# Mutating a nanobody against acyl carrier protein

An aspartate flanked by two more aspartates marked this site on acyl carrier protein from Pseudomonadota, with a largely hydrophobic surface lying alongside the acidic run.

Target sequence: METLNSVKAILGTTLHLGDRIESLTPDSQLLGAIPELDSMAVVSLITSLEEHYGFAIDDDEISADTFATLGSLVDFVDRKLAS

Starting nanobody: EVQLVESGGGLVQAGGSLRLFCAASGFTFSRRNMAWLRQAPGKRREWVATITRRGSTDYADSVKDRFTISRDNAKNTVSLQMNSLKPEDTAIYFCARYDGIFDPRDVDNYPYWGQGTQVTVSS

Folding the sequences together gives this model.
Amino acid sequence: METLNSVKAILGTTLHLGDRIESLTPDSQLLGAIPELDSMAVVSLITSLEEHYGFAIDDDEISADTFATLGSLVDFVDRKLAS
Amino acid sequence: EVQLVESGGGLVQAGGSLRLFCAASGFTFSRRNMAWLRQAPGKRREWVATITRRGSTDYADSVKDRFTISRDNAKNTVSLQMNSLKPEDTAIYFCARYDGIFDPRDVDNYPYWGQGTQVTVSS
Repeated sequence: METLNSVKAILGTTLHLGDRIESLTPDSQLLGAIPELDSMAVVSLITSLEEHYGFAIDDDEISADTFATLGSLVDFVDRKLAS
Repeated sequence: EVQLVESGGGLVQAGGSLRLFCAASGFTFSRRNMAWLRQAPGKRREWVATITRRGSTDYADSVKDRFTISRDNAKNTVSLQMNSLKPEDTAIYFCARYDGIFDPRDVDNYPYWGQGTQVTVSS
């Protein structure tokens, strides 16, 4: 729950979604479904996650599947925090 | 700030070789995948090669077996060895950073690239 809420906040801020972020659930599609999530936005999102949580993300740890849904992104963050 | 600075371009006769270099700064180079793109006069930018952070490589069909992408994480550099050059290889060559999420063959998926270095292959 805490991870879900933090990741939603970071997404909303990074992509400037405003109130649109409130309707997102773990099943909500991200990559390909939210046009604001382009290649530049992914770089900004990765940077924001690293700064917020204090971990480093390597490019070989992520893929399109990581950003497929809000749930998959939250799962990735939870795995980084558990390691 | 992300900075990518290419060098090593020049004029070479067909069949010759050149080695391009890219100096990277402003990010943690060893954590990132890198690429080379090129743009011939009057043409759209096209993808040339990628190298992952761990050194796995992929190439456009037009340069496969002639070009070799490599990286030196200690020096924050990417290189492109170009052998058996053809007039069709004449272009500005750009060093680029890529995230591995979007299709690397689509040049619109590269948020950062350098100023470029000119390669001219005479017939």

All structures and binding outcomes here were computed, and none was measured in an experiment. Numbering is sequential along each chain and follows no antibody scheme.

At the start, the binder's R31, R32 and N33 in CDR1 and R53 and R54 in CDR2 gathered around target D58, D59 and D60. In CDR3, I101 lay against target I62, S63, A64 and F67, while F102, P111 and Y112 met the target helix bearing S39, M40, V42 and V43. Each step mutated the best design so far, called the parent.

## Step 1: R31Y/I101Y

R31Y/I101Y was predicted to be a large setback. R31 had rested against target A56 and D58, forming a salt bridge with D58 and a backbone hydrogen bond with D59, while I101 had lain by target I62 and F67. The variant could not be placed reliably. Lost charge or an oversized ring may have been responsible, but the mutations were not separated.

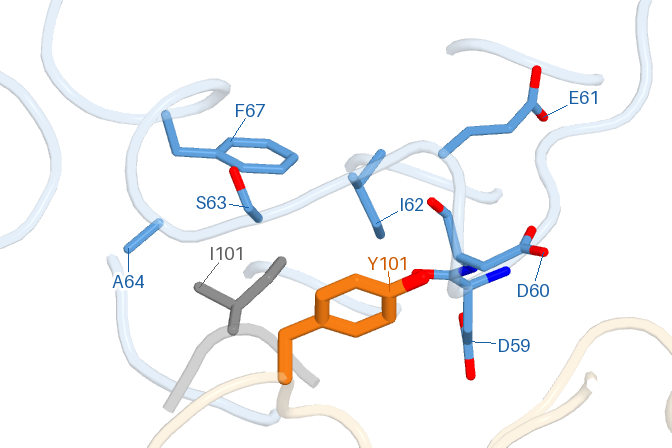
I101Y laid onto the parent's pose near target I62, S63, A64 and F67, with the old side chain gray, the new one orange and target residues blue. The close-ups each come from a single predicted structure, whose polar contacts are dashed; the discussion ignores those that don't recur across predictions.

## Step 2: N33S/R53S

Against the parent, N33S/R53S won on predicted affinity. S33 kept the backbone hydrogen bond to target D59 but no longer packed there. S53 exchanged arginine's packing and salt bridges with target D58 and D60 for hydrogen bonds. Binder R54 settled against target D60 and binder D99 engaged target S39, although R31 lost its salt bridge. A short hydroxyl side chain may have suited these carboxylates better than a long cation. Both mutations were carried forward.

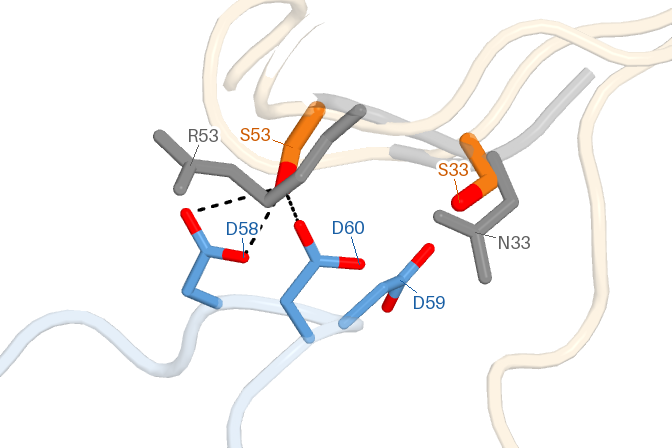
R53S and N33S beside target D58, D59 and D60.

## Step 3: D99V/G100P/P111V

After D99V/G100P/P111V, the binder was expected to hold the target more tightly than the parent did. V99 gave up a hydrogen bond to target S39 and only grazed that helix. P100 pressed against target D59, which glycine had scarcely reached, and V111 spread from target M40 onto S39 and V43.

Elsewhere in CDR3, R97 gained a salt bridge with target D59 and contact with V43, and N109 a backbone hydrogen bond to target S39. Removing a negative charge near an acidic target, stiffening the loop and covering more of the helix could each have helped. All three mutations entered the parent.

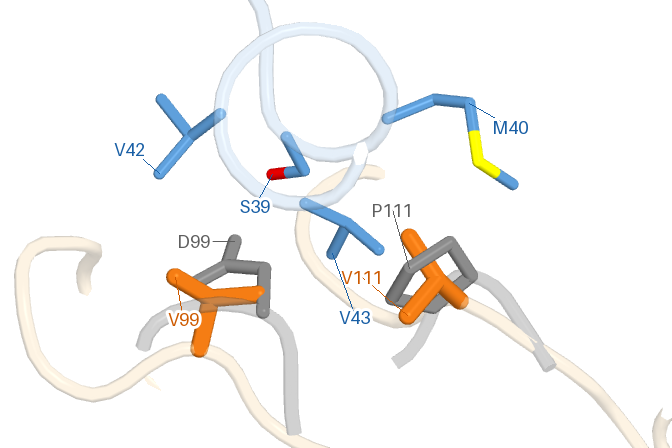
P111V and D99V beside target S39, M40, V42 and V43.

## Step 4: S53Y

The main finding for S53Y was that it greatly weakened the modelled interaction. Tyrosine lay against target D58 and D60 without serine's hydrogen bonds, and neighbouring binder R54 lost its backbone hydrogen bond to D60. R31 regained its salt bridge, but the bulky ring seemed a poor substitute for close polar contacts in CDR2.

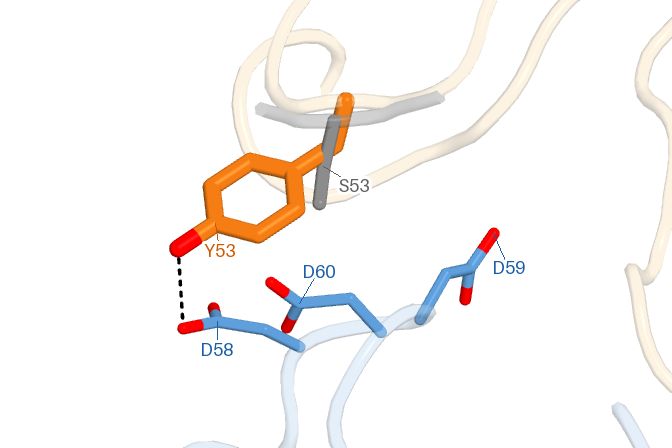
S53Y beside target D58, D59 and D60.

## Step 5: S33T

S33T appeared to have essentially no effect on predicted binding. Threonine kept the backbone hydrogen bond to target D59, suggesting room for its extra methyl group. Binder R32 and V99 gained packing while N109 and Y112 shed contacts. The parent retained serine.

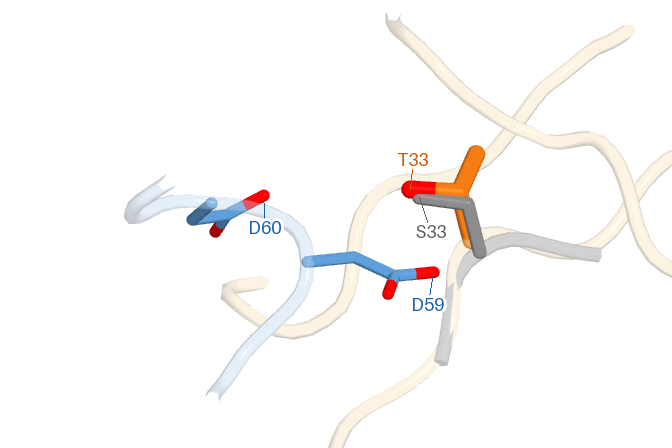
S33T beside target D59 and D60.

## Step 6: S53R/R54G/P100G

The S53R/R54G/P100G variant was computed to be a far worse binder than the parent. R53 formed a salt bridge with target D58 in place of serine's hydrogen bonds. G54 lost the salt bridge, packing and backbone hydrogen bond with target D60, and G100 let go of target D59. The grip on the acidic run probably suffered in both CDR2 and CDR3, though each mutation's share was unclear.

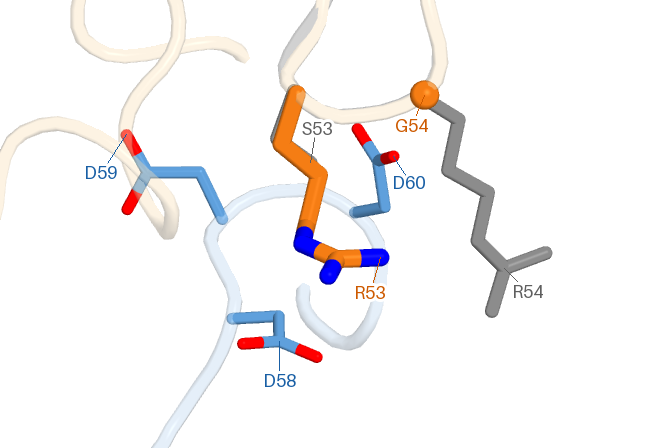
S53R and R54G beside target D58, D59 and D60.

## Step 7: R97S

R97S was likely a setback, according to the prediction. Arginine had paired with target D59 and touched V43, whereas serine made no lasting contact. Binder Y112 also came away from target V43. Serine presumably lacked the reach and charge to engage the aspartate from the base of CDR3.

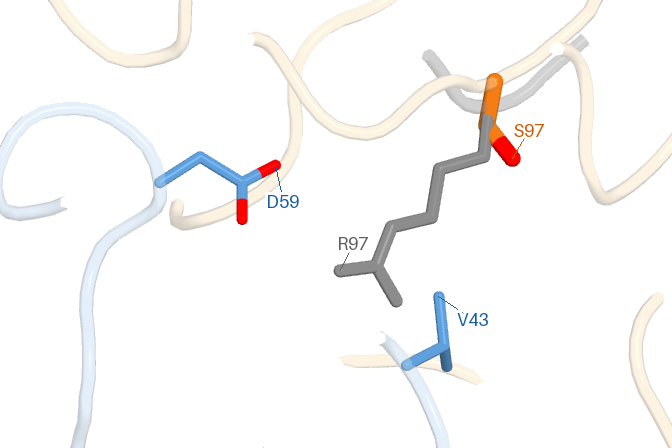
R97S with target V43 and D59.

## Step 8: P100G

Against the parent, P100G lost on computed affinity. Proline's contact with target D59 disappeared, and adjacent binder I101 stopped touching target L31. This lone reversion supported a contribution from proline in step 3, perhaps through both direct packing and restraint of the CDR3 backbone.

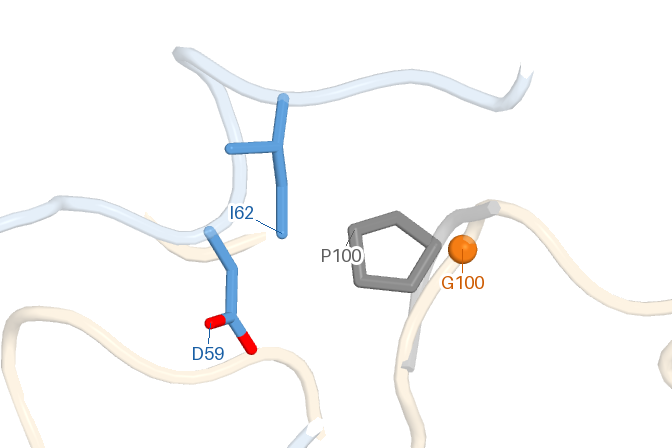
P100G with target D59 and I62.

## Step 9: R32H/S53N

After R32H/S53N, the binder was predicted to hold on far more loosely than the parent. R32 had formed salt bridges with target E50 and D59 and hydrogen-bonded to the I57 backbone; the shorter, mostly neutral histidine reached only D59. N53 touched target D60 but lacked serine's hydrogen bonds, and binder R97 lost its salt bridge. Either mutation could have disrupted this polar network.

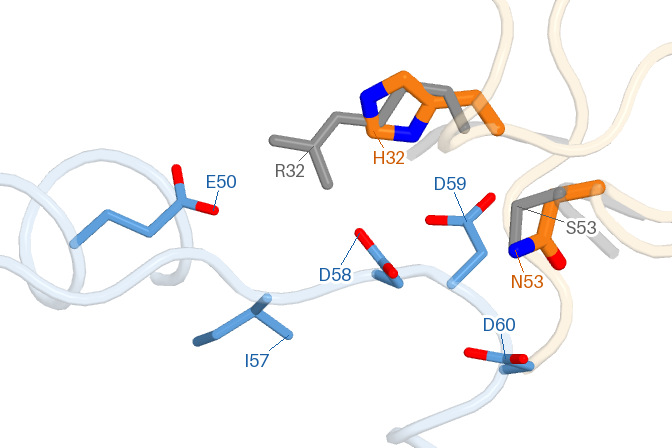
R32H and S53N with target E50, I57, D58, D59 and D60.

## Step 10: S53E/I101Q

S53E/I101Q sharply weakened the predicted interaction. No dependable complex emerged, so the new contacts were unknown. Glutamate would have brought a negative charge to where serine bonded with target D58 and D60. Glutamine would have put a polar amide where isoleucine met target L31, V42, I62 and F67. Both were plausible mismatches.

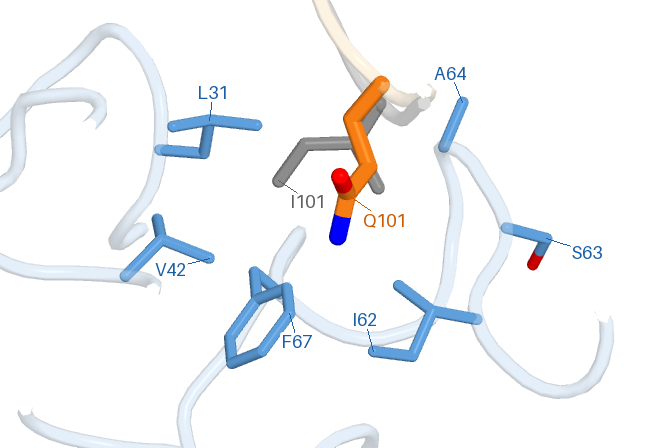
I101Q with target L31, V42, I62, S63, A64 and F67.

## Step 11: Y112G

Y112G appeared to impair modelled binding. The tyrosine had covered target M40 and V43, and glycine offered no side chain to replace it. Binder R97 also lost its salt bridge with target D59, and N109 its hydrogen bond to target S39, suggesting that the ring helped position other parts of CDR3.

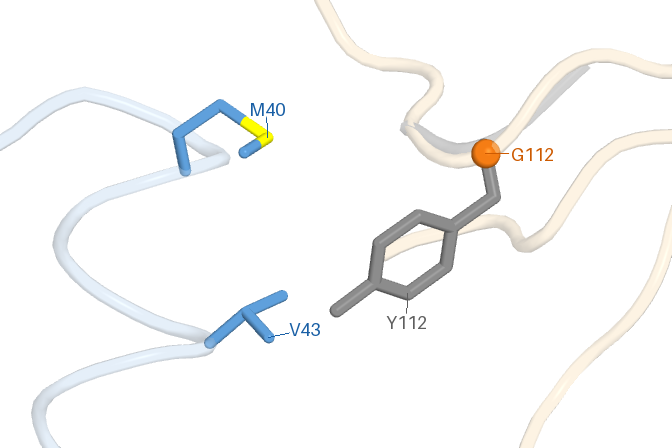
Y112G with target M40 and V43.

## Step 12: S33N/V99L

The S33N/V99L variant was predicted to be a worse binder than the parent. N33 kept the backbone hydrogen bond and added packing against target D59, while L99 leaned on target V42 and V43, which valine had only brushed. These added contacts did not explain the decline.

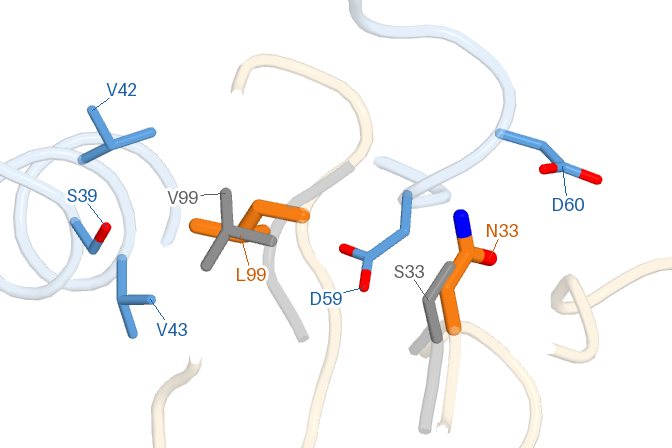
V99L and S33N with target S39, V42, V43, D59 and D60.

## Step 13: S30F/S33M/R54S

S30F/S33M/R54S was likely a wash in predicted binding. In CDR1, F30 stayed at the fringe of target D58, and M33 kept its backbone hydrogen bond while lying across target D59 and D60. S54 replaced the salt bridge to target D60 with a hydrogen bond and preserved the backbone bond. The charge at binder position 54 thus seemed dispensable here, although methionine may have compensated. The parent was unchanged.

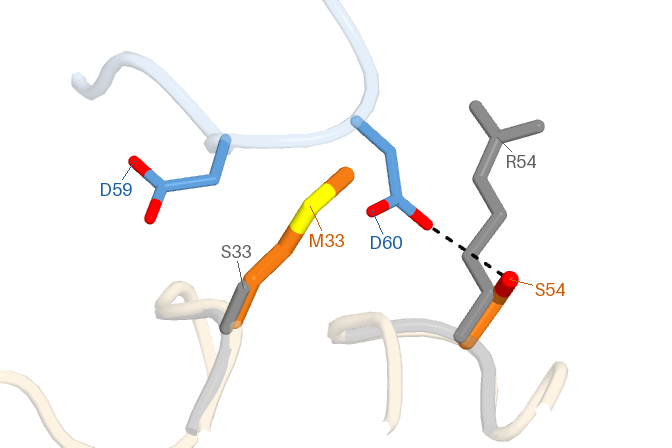
S33M and R54S beside target D59 and D60.

## Step 14: R32Y

Against the parent, R32Y lost heavily on predicted affinity. The variant found no convincing position on the target. Arginine had linked target E50, D59 and the I57 backbone, a task for which an uncharged aromatic side chain was probably ill suited.

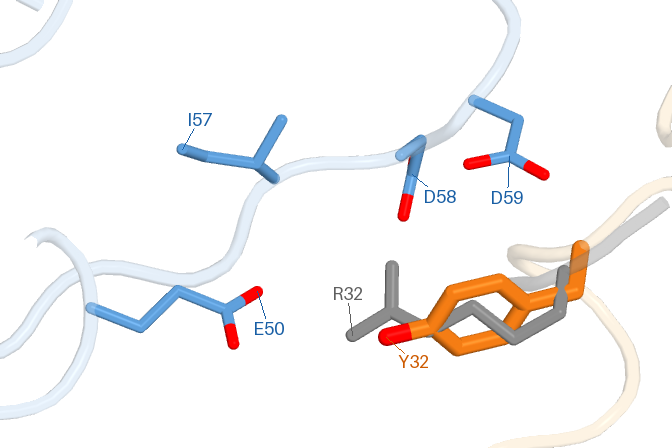
R32Y with target E50, I57, D58 and D59.

## Step 15: Y98L

After Y98L, the binder was expected to grip the target more tightly than the parent did. Both side chains at this CDR3 position only skimmed target D59. Binder R32 gained packing against D59, while R97, I101 and F102 lost contact with target V43, L31 and D38, respectively. The contacts gave no clear explanation, though the loop may have settled differently. Y98L was carried forward.

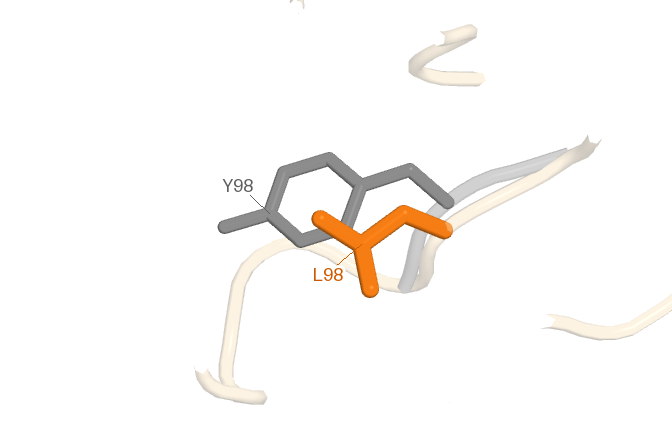
Y98L, with no target residue near enough to be drawn.

## Step 16: T52S/L98Y/P100G

The net effect of T52S/L98Y/P100G was to weaken the computed interaction. In CDR2, S52 gained a hydrogen bond to target D60, which threonine had hardly touched. Y98 remained peripheral, and G100 lost proline's packing against target D59. Steps 8 and 15 had separately favored proline and leucine, so these reversions probably outweighed any benefit from the new bond.

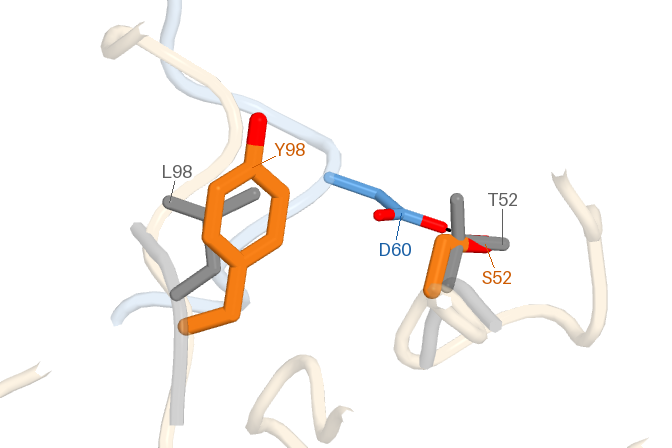
T52S and L98Y with target D60.

## Step 17: R32H

R32H appeared to impair predicted binding severely. Histidine still rested against target D59 but lost the salt bridges to E50 and D59 and the hydrogen bond to the I57 backbone. Binder R97, N109 and V111 also lost contacts. With no accompanying mutation, this suggested that position 32 depended on arginine's reach and charge.

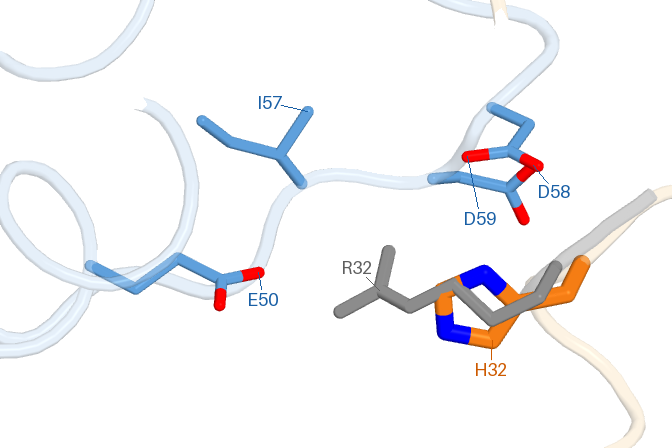
R32H with target E50, I57, D58 and D59.

## The final design and what the target favored

The best design came from step 15. It carried N33S/R53S/Y98L/D99V/G100P/P111V, had a confidently modelled interface and was predicted to bind far better than the starting nanobody.

Final sequence: EVQLVESGGGLVQAGGSLRLFCAASGFTFSRRSMAWLRQAPGKRREWVATITSRGSTDYADSVKDRFTISRDNAKNTVSLQMNSLKPEDTAIYFCARLVPIFDPRDVDNYVYWGQGTQVTVSS

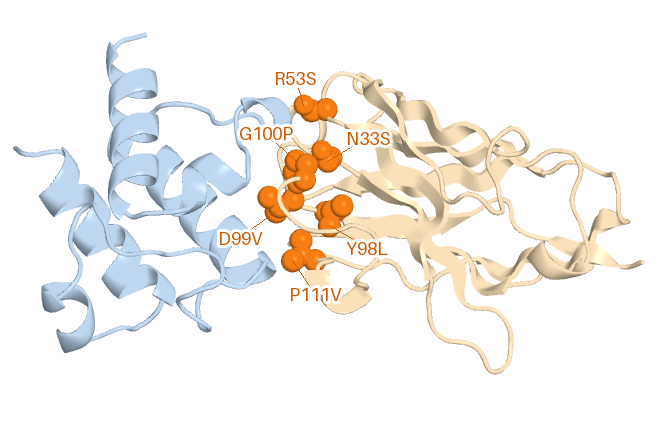
The whole final complex, with the target pale blue, the binder pale orange and side chains that differ from the start as orange spheres.

At the target's acidic patch, the predictions favored precisely placed positive charge: binder R32 spanning target E50 and D59, and binder R97 also pairing with D59. Binder position 53 did best with a small serine hydrogen-bonding to target D58 and D60. Binder R31 and S33 supplied backbone hydrogen bonds to target D59, and R54 engaged target D60. Position 33 tolerated threonine, and methionine there was tolerated alongside F30 and S54.

At the hydrophobic surface, the predictions favored designs with binder I101 against target I62 and F67, F102 against target L31 and V42, and V111 and Y112 over target M40, although F102 was never varied. They also preferred proline at binder position 100 and leucine at 98, possibly for the shape of CDR3.

The clearest things to avoid in the binder were histidine or tyrosine at 32, tyrosine at 53, serine at 97, and glycine at 100 or 112. Acidic or other larger residues at 53, and tyrosine or glutamine at 101, were disfavored only in combinations. Extra contact alone did not reliably improve predicted binding.